# A nanobody against a plant Suppressor of forked domain

The target is a Suppressor of forked domain-containing protein from flowering plants (Mesangiospermae), and the sequence may represent just one of its domains.

Target sequence: MLNYVGNDVASGPVWMEYIAFLKSMPVMTPQEESHRMTTIRKVYQKAILVPTSHVEQLWKDYDNFENSVSRTLAKGLLSEYQPKFNSAKAVYRERKKYIDDIDWNMLATPSTGSYKKSNSVWHGKDF

Starting nanobody: QVQLQESGGGLVQPGGSLRLSCAASGTNLGLNLVGWYRQAPGKERELVASIFFDGDTVYAESVEGRFTISRDNVKNTLYLQMNSLKPEDTAMYYCRDFFHDSWGQGTQVTVSS

The two are predicted to dock like this:
Amino acid sequence: MLNYVGNDVASGPVWMEYIAFLKSMPVMTPQEESHRMTTIRKVYQKAILVPTSHVEQLWKDYDNFENSVSRTLAKGLLSEYQPKFNSAKAVYRERKKYIDDIDWNMLATPSTGSYKKSNSVWHGKDF
Amino acid sequence: QVQLQESGGGLVQPGGSLRLSCAASGTNLGLNLVGWYRQAPGKERELVASIFFDGDTVYAESVEGRFTISRDNVKNTLYLQMNSLKPEDTAMYYCRDFFHDSWGQGTQVTVSS
Repeated sequence: MLNYVGNDVASGPVWMEYIAFLKSMPVMTPQEESHRMTTIRKVYQKAILVPTSHVEQLWKDYDNFENSVSRTLAKGLLSEYQPKFNSAKAVYRERKKYIDDIDWNMLATPSTGSYKKSNSVWHGKDF
Repeated sequence: QVQLQESGGGLVQPGGSLRLSCAASGTNLGLNLVGWYRQAPGKERELVASIFFDGDTVYAESVEGRFTISRDNVKNTLYLQMNSLKPEDTAMYYCRDFFHDSWGQGTQVTVSS
């Protein structure tokens, strides 16, 4: 439960970076390549269920991945995961409205630190 | 500030076992994506194993079935149990916290007869 809530919105870049590492690793044999492809699928299928700001980009990347691996199987796999992705996307949009209200109150750091830069973020109610 | 400290490396014979530990401060390993990387001389750093927020794990093909990643949330410590060690497992092993993009200083594992 806590792992769900604590990491959902902020974890998008982590998913993308982890997948990028998997894709960049050198593989020497067909067995290693097959294992890497299976692992990448497993990770994409986790990432598209998490309601992050990157969930739509991760879905597009997953779609491209499955079509590059096996066009024969891609249609079935994407059909299976489409509703689960849509659910995660909807949850993100609901949470973004709430999070934007909370983040409005963050203060600038006086030194070299990170100032929350944008006050122009629209609240998600308009969606 | 996140600090990661690896330990448990050493010299071991082929077929032997070692257990690596990564003690963490400044982060909660139970809420992060964390893992082990290794780097042999003259090679690029490679992913060995990771453990996700939900406890699910990923292994490199070369170590699957021989290595086990785990964590102890009370001690805030990540482990790598390494069994059936081979000379090609010889490397510097690093702990990584992906959320904070943090690395430990590494612990040397040498598998040699």

Residues are numbered sequentially along each chain, without an antibody numbering scheme. All structures and outcomes here come from computer prediction, and none from experiment.

The nanobody starts against a largely helical surface. Its L33, L47, S50, F52 and F98 surround target Y18, with S50 forming a hydrogen bond to it, while F52 and F53 lie against target W15. In CDR2, D54 and D56 form salt bridges with target K46, and D56 also pairs with target K42. In CDR3, R96 pairs with target E17. Each trial mutates the best nanobody so far, called the parent.

## 1. S50M + F98Y

With S50M + F98Y, computed binding goes down, and the parent stays. Both original side chains touch target Y18, but the variant has no reliable placement. Methionine cannot reproduce the serine's hydrogen bond and needs more room, a plausible cause, though the added hydroxyl at 98 may also contribute.

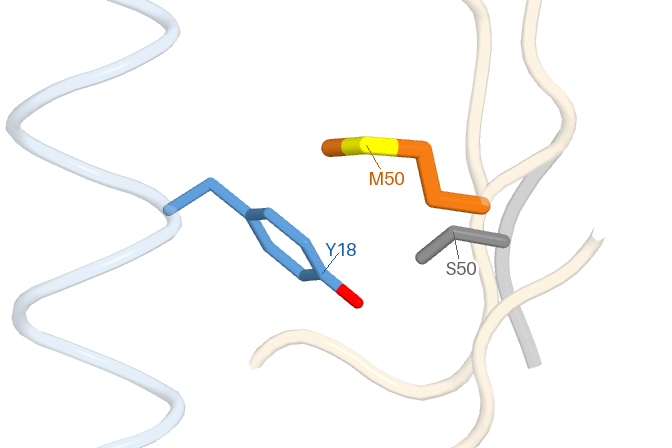
S50M beside target Y18, with the old side chain gray, the new one orange and target residues blue. Each close-up shows one of several predicted models, with close polar atoms joined by dashes; the text goes by what most predictions agree on, which may be fewer bonds.

## 2. L31P + L33F + S50D

L31P + L33F + S50D gives a better predicted binder, which becomes the parent. The pose shifts. In CDR1, proline gives up the contacts of L31 with target N3 and N7, and F33 lies against target V14 and W15, where leucine met V14 and Y18. D50 keeps the hydrogen bond to target Y18, and its carboxylate may be a stronger acceptor than serine.

Binder D56 settles against target K42, while L47 leaves target Y18. Near target E17, the binder loses both the R96 salt bridge and a like-charge encounter through D101. No single mutation can be credited.

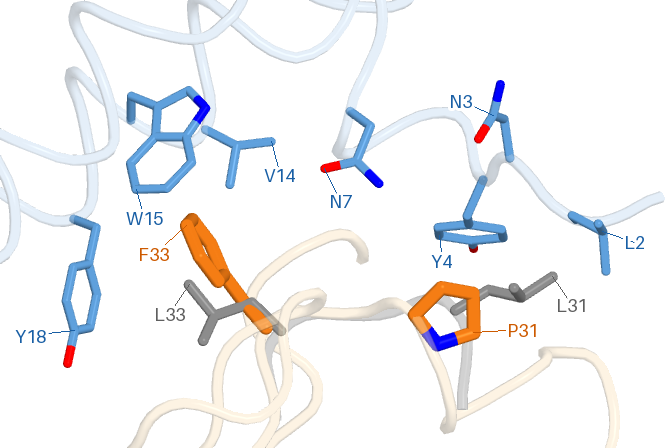
L33F and L31P with target N3, N7, V14, W15 and Y18.

## 3. N32G + H100W

Predicted affinity falls with N32G + H100W, and the pair is dropped. Neither position holds a steady contact before or after. Elsewhere, binder F52 loses target Y18, F53 loses target W15, and D56 loses its salt bridge to target K42. A flexible glycine or bulky tryptophan may disturb the loops indirectly.

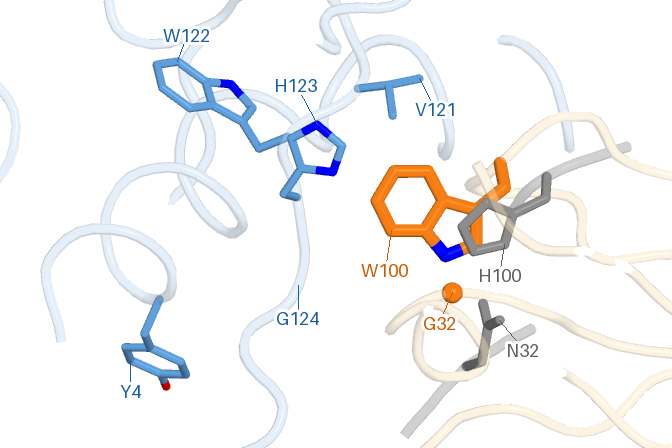
H100W and N32G with target Y4, V121, W122 and H123.

## 4. Y59P + D101E

Y59P + D101E is disfavored by the calculation and is not kept. Proline retains the backbone hydrogen bond to target H35, and neither acid at 101 contacts the target steadily. The losses lie elsewhere: binder L47 against target F21, D56 against target K42, and the hydrogen bond from E64 to target H35. Proline's restricted backbone may displace its neighbors.

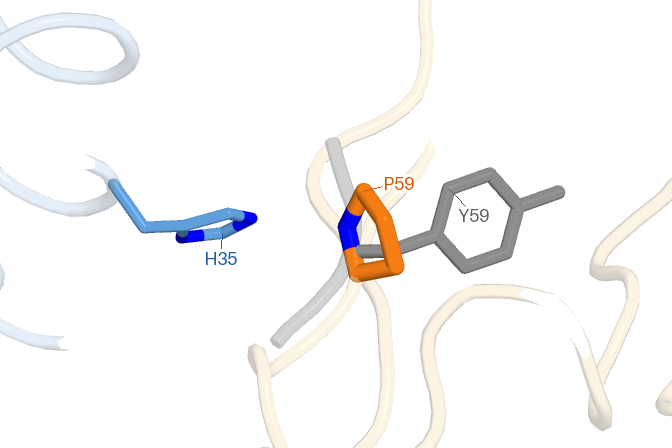
Y59P beside target H35.

## 5. D50S + D56S + F99M

The D50S + D56S + F99M variant is a far poorer predicted binder, with no dependable pose, and is discarded. In the parent, D50 bonds to target Y18, D56 bridges target K42 and K46, and F99 touches target V14. Serine at 50 supported a pose in the starting design, so suspicion falls more on the lost charge at 56 or the lost ring at 99.

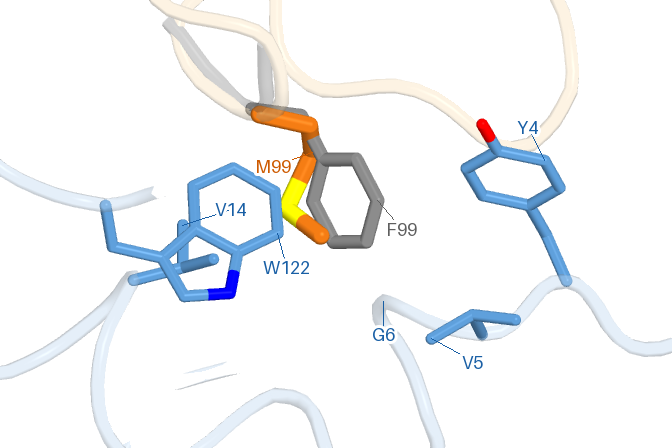
F99M superposed on the parent's pose, near target Y4, V14 and W122.

## 6. D50N + R96V + F98L

D50N + R96V + F98L underperforms badly in silico, so the parent stands. The variant's position is uncertain. Asparagine neutralizes the partner of target Y18, and leucine removes a ring that lay against target V14, E17 and Y18. Binder R96 had no steady contact, although it could help shape CDR3.

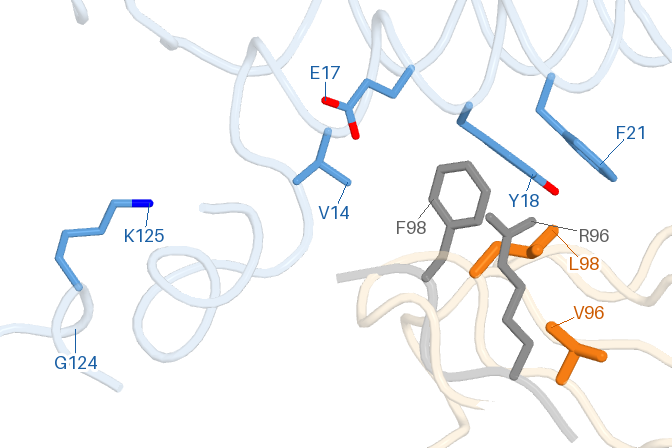
F98L and R96V with target V14, E17, Y18 and F21.

## 7. F52L + D56L + H100Y

Computed binding drops sharply with F52L + D56L + H100Y, which yields no credible pose and is set aside. Binder F52 spans target W15, Y18 and K46, a surface that the smaller leucine probably covers less well. Leucine at 56 cannot form salt bridges with the target lysines. Binder H100 had no stable contact to lose.

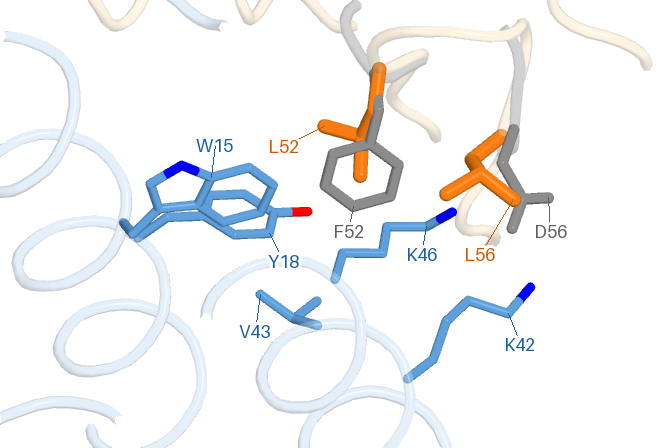
F52L and D56L superposed on the parent's pose, with target W15, Y18, K42 and K46.

## 8. N32S + T57S

Predicted affinity rises with N32S + T57S, and this variant becomes the parent. Binder position 32 still has no steady partner. Serine at 57 keeps the hydrogen bond to target K42, which uses the binder's backbone and so does not need threonine's methyl group. The contacts do not explain the gain.

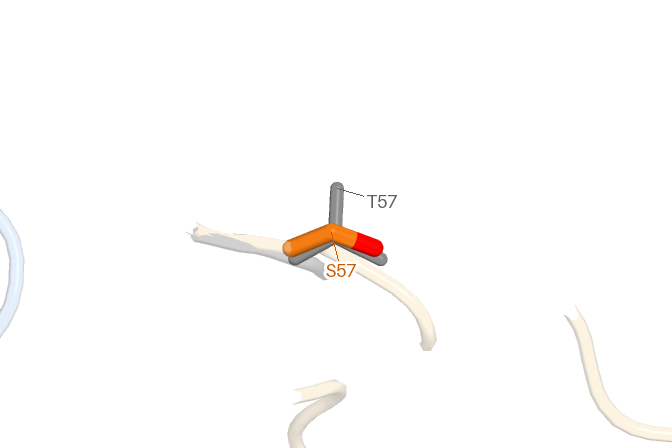
T57S, with no target residue close enough to be drawn.

## 9. D50K + D56N

D50K + D56N is strongly disfavored by the calculation and goes no further. No convincing pose emerges. Lysine puts a long, positive side chain where aspartate accepted a hydrogen bond from target Y18. Asparagine preserves the size of D56 but removes its charge, which suggests that shape alone may not satisfy target K42 and K46.

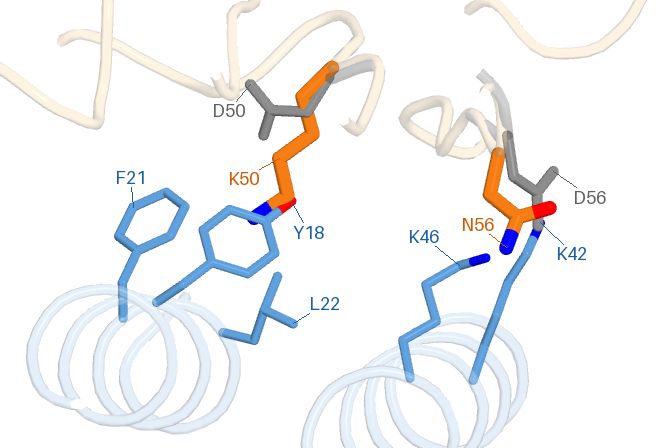
D56N and D50K superposed on the parent's pose, with target Y18, F21, K42 and K46.

## 10. F33I + D50W + D56W

With F33I + D50W + D56W, predicted affinity falls steeply, and the parent is retained. The variant cannot be placed reliably. Isoleucine replaces a ring that in this parent touches target V14, W15 and Y18. The tryptophans replace the small acids facing target Y18 and the lysine pair, probably adding crowding to the loss of polar bonds.

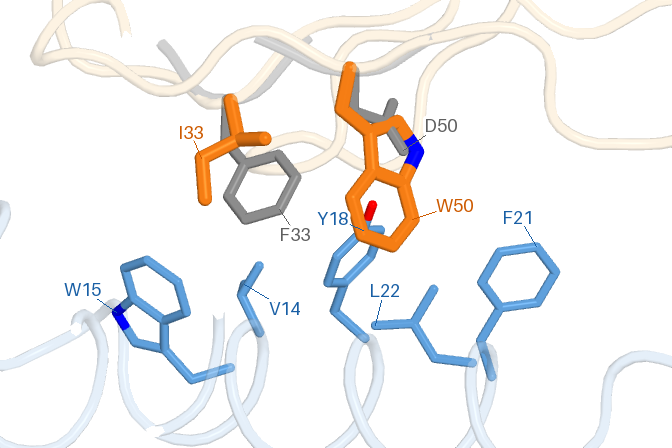
F33I and D50W superposed on the parent's pose, with target V14, W15, Y18 and F21.

## 11. D56V + Y59M + F99Y

D56V + Y59M + F99Y makes a much poorer predicted binder, without a settled pose, and is rejected. Valine offers no charge to target K42 and K46. Methionine could in principle keep the backbone bond from 59 to target H35, while tyrosine adds a hydroxyl to the ring that meets target S11 and V14. The lost salt bridges are the likeliest cause.

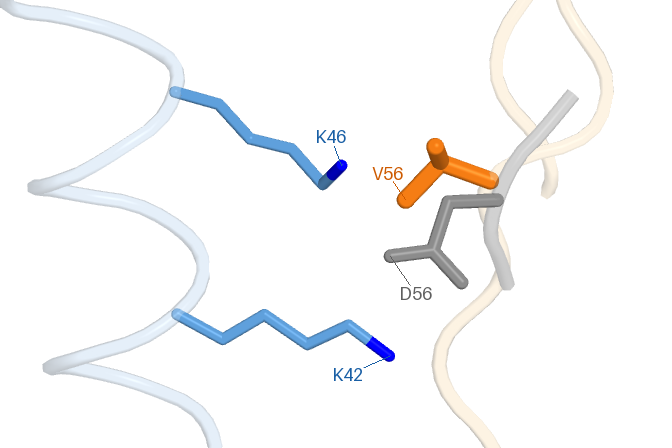
D56V superposed on the parent's pose, with target K42 and K46.

## 12. F52L + F98M

F52L + F98M underperforms in silico and is not carried forward. The nanobody adopts a different pose. Position 52 exchanges target W15, Y18 and K46 for V43, and position 98 moves from target Y18 to F21 and M25. Both positions thus leave Y18, suggesting that their rings help hold the parent's orientation.

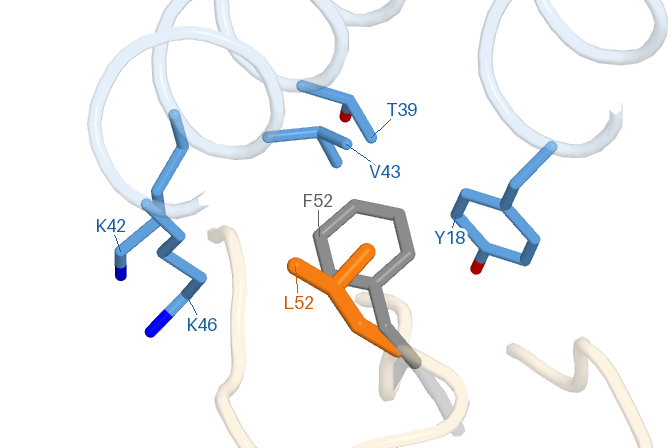
F52L with target Y18, K42, V43 and K46, the parent being superposed on the variant's pose.

## 13. F33L + F98Y

Computed binding is essentially unchanged by F33L + F98Y, so the parent remains. Leucine keeps target Y18 but lets go of V14 and W15, and binder V58 loses touch with target K42. Tyrosine at 98 meets target Y18 as phenylalanine did. Its tolerance here points toward S50M as the trouble in trial 1, although the backgrounds differ.

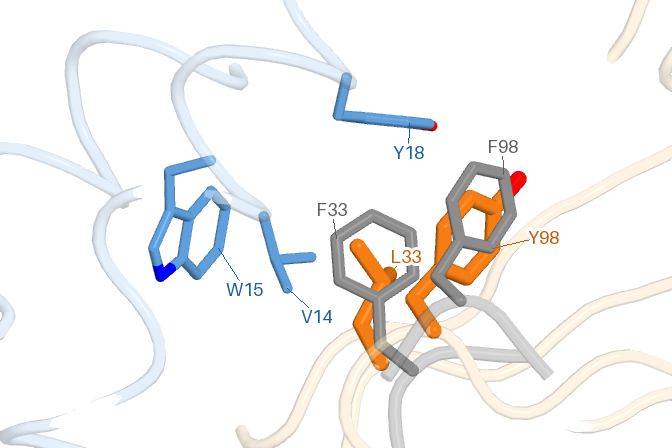
F33L and F98Y with target V14, W15 and Y18.

## 14. F33V + F52W + V58Q

Predicted affinity falls a long way with F33V + F52W + V58Q, and the variant, which has no trustworthy pose, is dropped. Valine may be too short to reach target W15 and Y18 from position 33, and tryptophan too large for the space F52 fills beside them. Glutamine makes the contact with target T39 and K42 more polar. These effects cannot be separated.

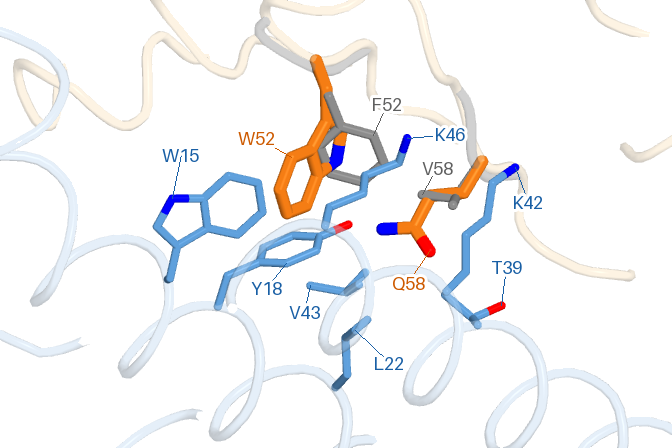
F52W and V58Q superposed on the parent's pose, with target W15, Y18, T39, K42 and K46.

## 15. F33Y + D56Y

F33Y + D56Y is heavily disfavored by the calculation, leaving the parent in place. The pose is unresolved. One tyrosine brings a hydroxyl toward the mostly nonpolar patch of target V14, W15 and Y18. The other removes the acid between target K42 and K46. Aromatic rings can interact with lysine, but that does not appear to compensate here.

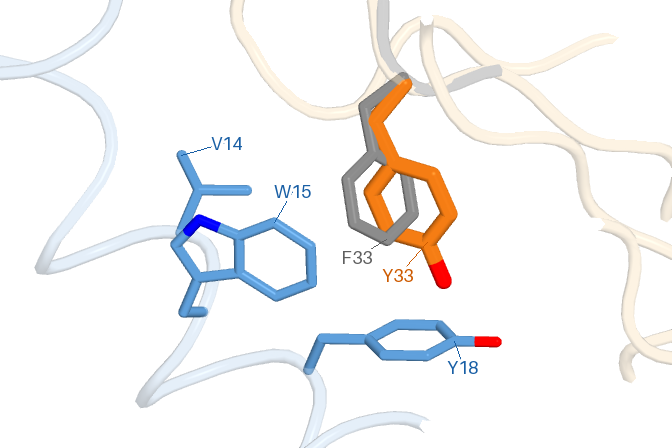
F33Y superposed on the parent's pose, with target V14, W15 and Y18.

## 16. D56Y + V58D + Y59N

For D56Y + V58D + Y59N, computed binding goes far down, and none of the mutations is kept. The variant has no well-defined placement. An acid at 58, where valine touched target T39 and K42, seems unable to stand in for the one lost at 56. It also sacrifices a nonpolar contact, and asparagine may unsettle the backbone bond from 59 to target H35.

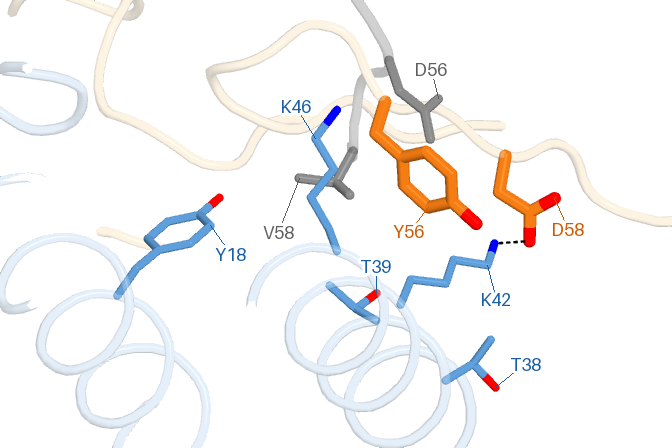
D56Y and V58D with target T39, K42 and K46.

## 17. F33Y + F53Y + D56Y

The F33Y + F53Y + D56Y variant is a far poorer predicted binder and is discarded. It repeats trial 15 with an extra hydroxyl on the binder ring at 53, which lay against target W15. The pose again stays uncertain, so F53Y provides no rescue, and its own effect is unknown.

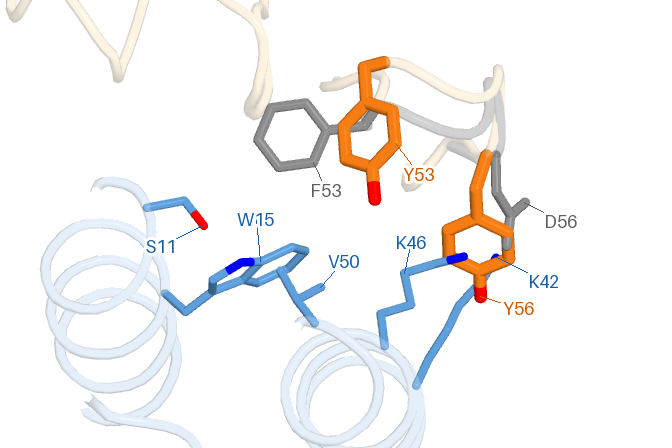
D56Y and F53Y superposed on the parent's pose, with target W15, K42, K46 and V50.

## 18. P31W + Y59R + F98V

P31W + Y59R + F98V underperforms by a wide margin in silico and is not adopted. No reliable pose forms, even with both D50 and D56 present. Binder P31 only grazed target N7, and Y59 bonded to target H35 through its backbone. Valine's inability to replace the ring against target Y18 is a plausible cause, though either bulky newcomer could interfere.

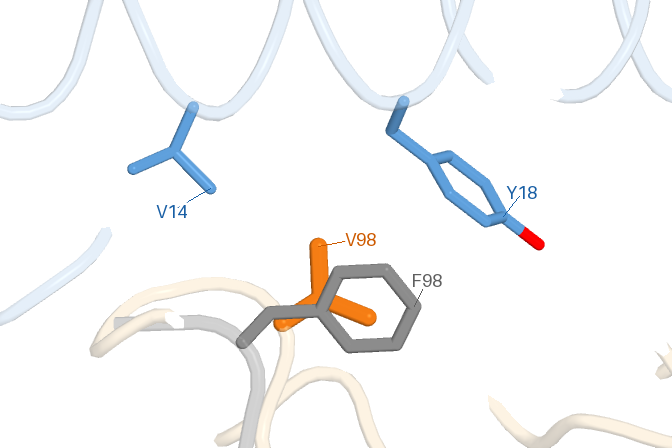
F98V with target V14 and Y18.

## 19. F33M + F98W

With F33M + F98W, predicted affinity rises, and both mutations are carried forward. Methionine gives up target V14 but keeps W15 and Y18. Tryptophan extends the contact at 98 from target Y18 to E17 and F21 as well, and binder L47 gains target M25. The broad indole probably covers more of the helix while the flexible methionine adapts beside it, but neither mutation is tested alone.

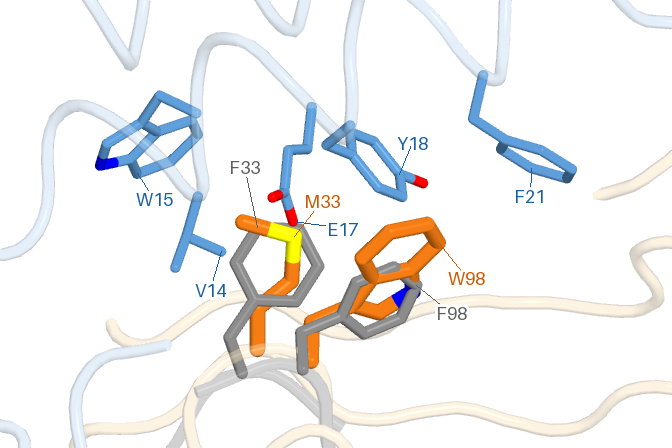
F98W and F33M with target V14, W15, E17, Y18 and F21.

## What the target wants from a binder

The best design carries L31P + N32S + L33M + S50D + T57S + F98W. It is a far better predicted binder than the start, and its interface is modelled with confidence.

Final nanobody: QVQLQESGGGLVQPGGSLRLSCAASGTNLGPSMVGWYRQAPGKERELVADIFFDGDSVYAESVEGRFTISRDNVKNTLYLQMNSLKPEDTAMYYCRDWFHDSWGQGTQVTVSS

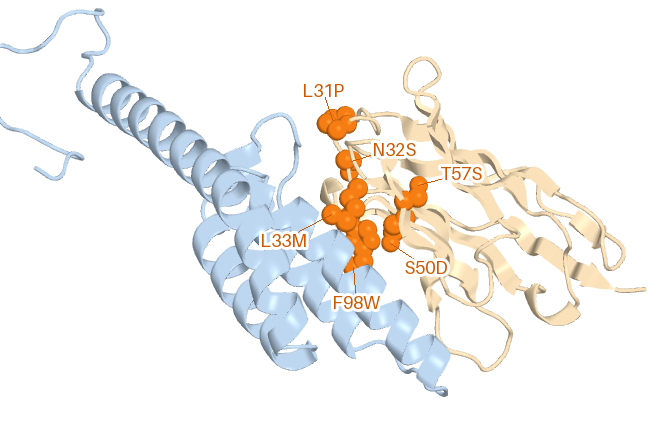
The final complex, with the target pale blue, the binder pale orange and side chains that differ from the start as orange spheres.

The predictions favor a largely nonpolar cover for target W15, Y18 and F21. On the binder, this means phenylalanine at 52 and 53, an aromatic ring at 98, and methionine, phenylalanine or leucine at 33, with M33 and W98 the best pairing tried. Binder Y37, L47 and F99 extend the cover. Within it, a small hydrogen-bonding residue at 50, aspartate in the best design, meets target Y18.

Beside this patch, the predictions favor binder acids facing the target lysines: D54 for K46, and D56 for both K42 and K46. Every variant lacking D56 has much poorer computed binding, although each carries other mutations too. Binder V58 rests against target T39 and K42, and backbone bonds from 57 and 59 reach target K42 and H35.

The calculations argue against removing the charge at binder position 56, adding bulk at 50, replacing F52, or putting a nonaromatic residue at 98. Proline at 59 and changes to noncontacting loop positions also call for caution, since contacts can be lost well away from a mutation. All these preferences are inferred from mutations made in combination.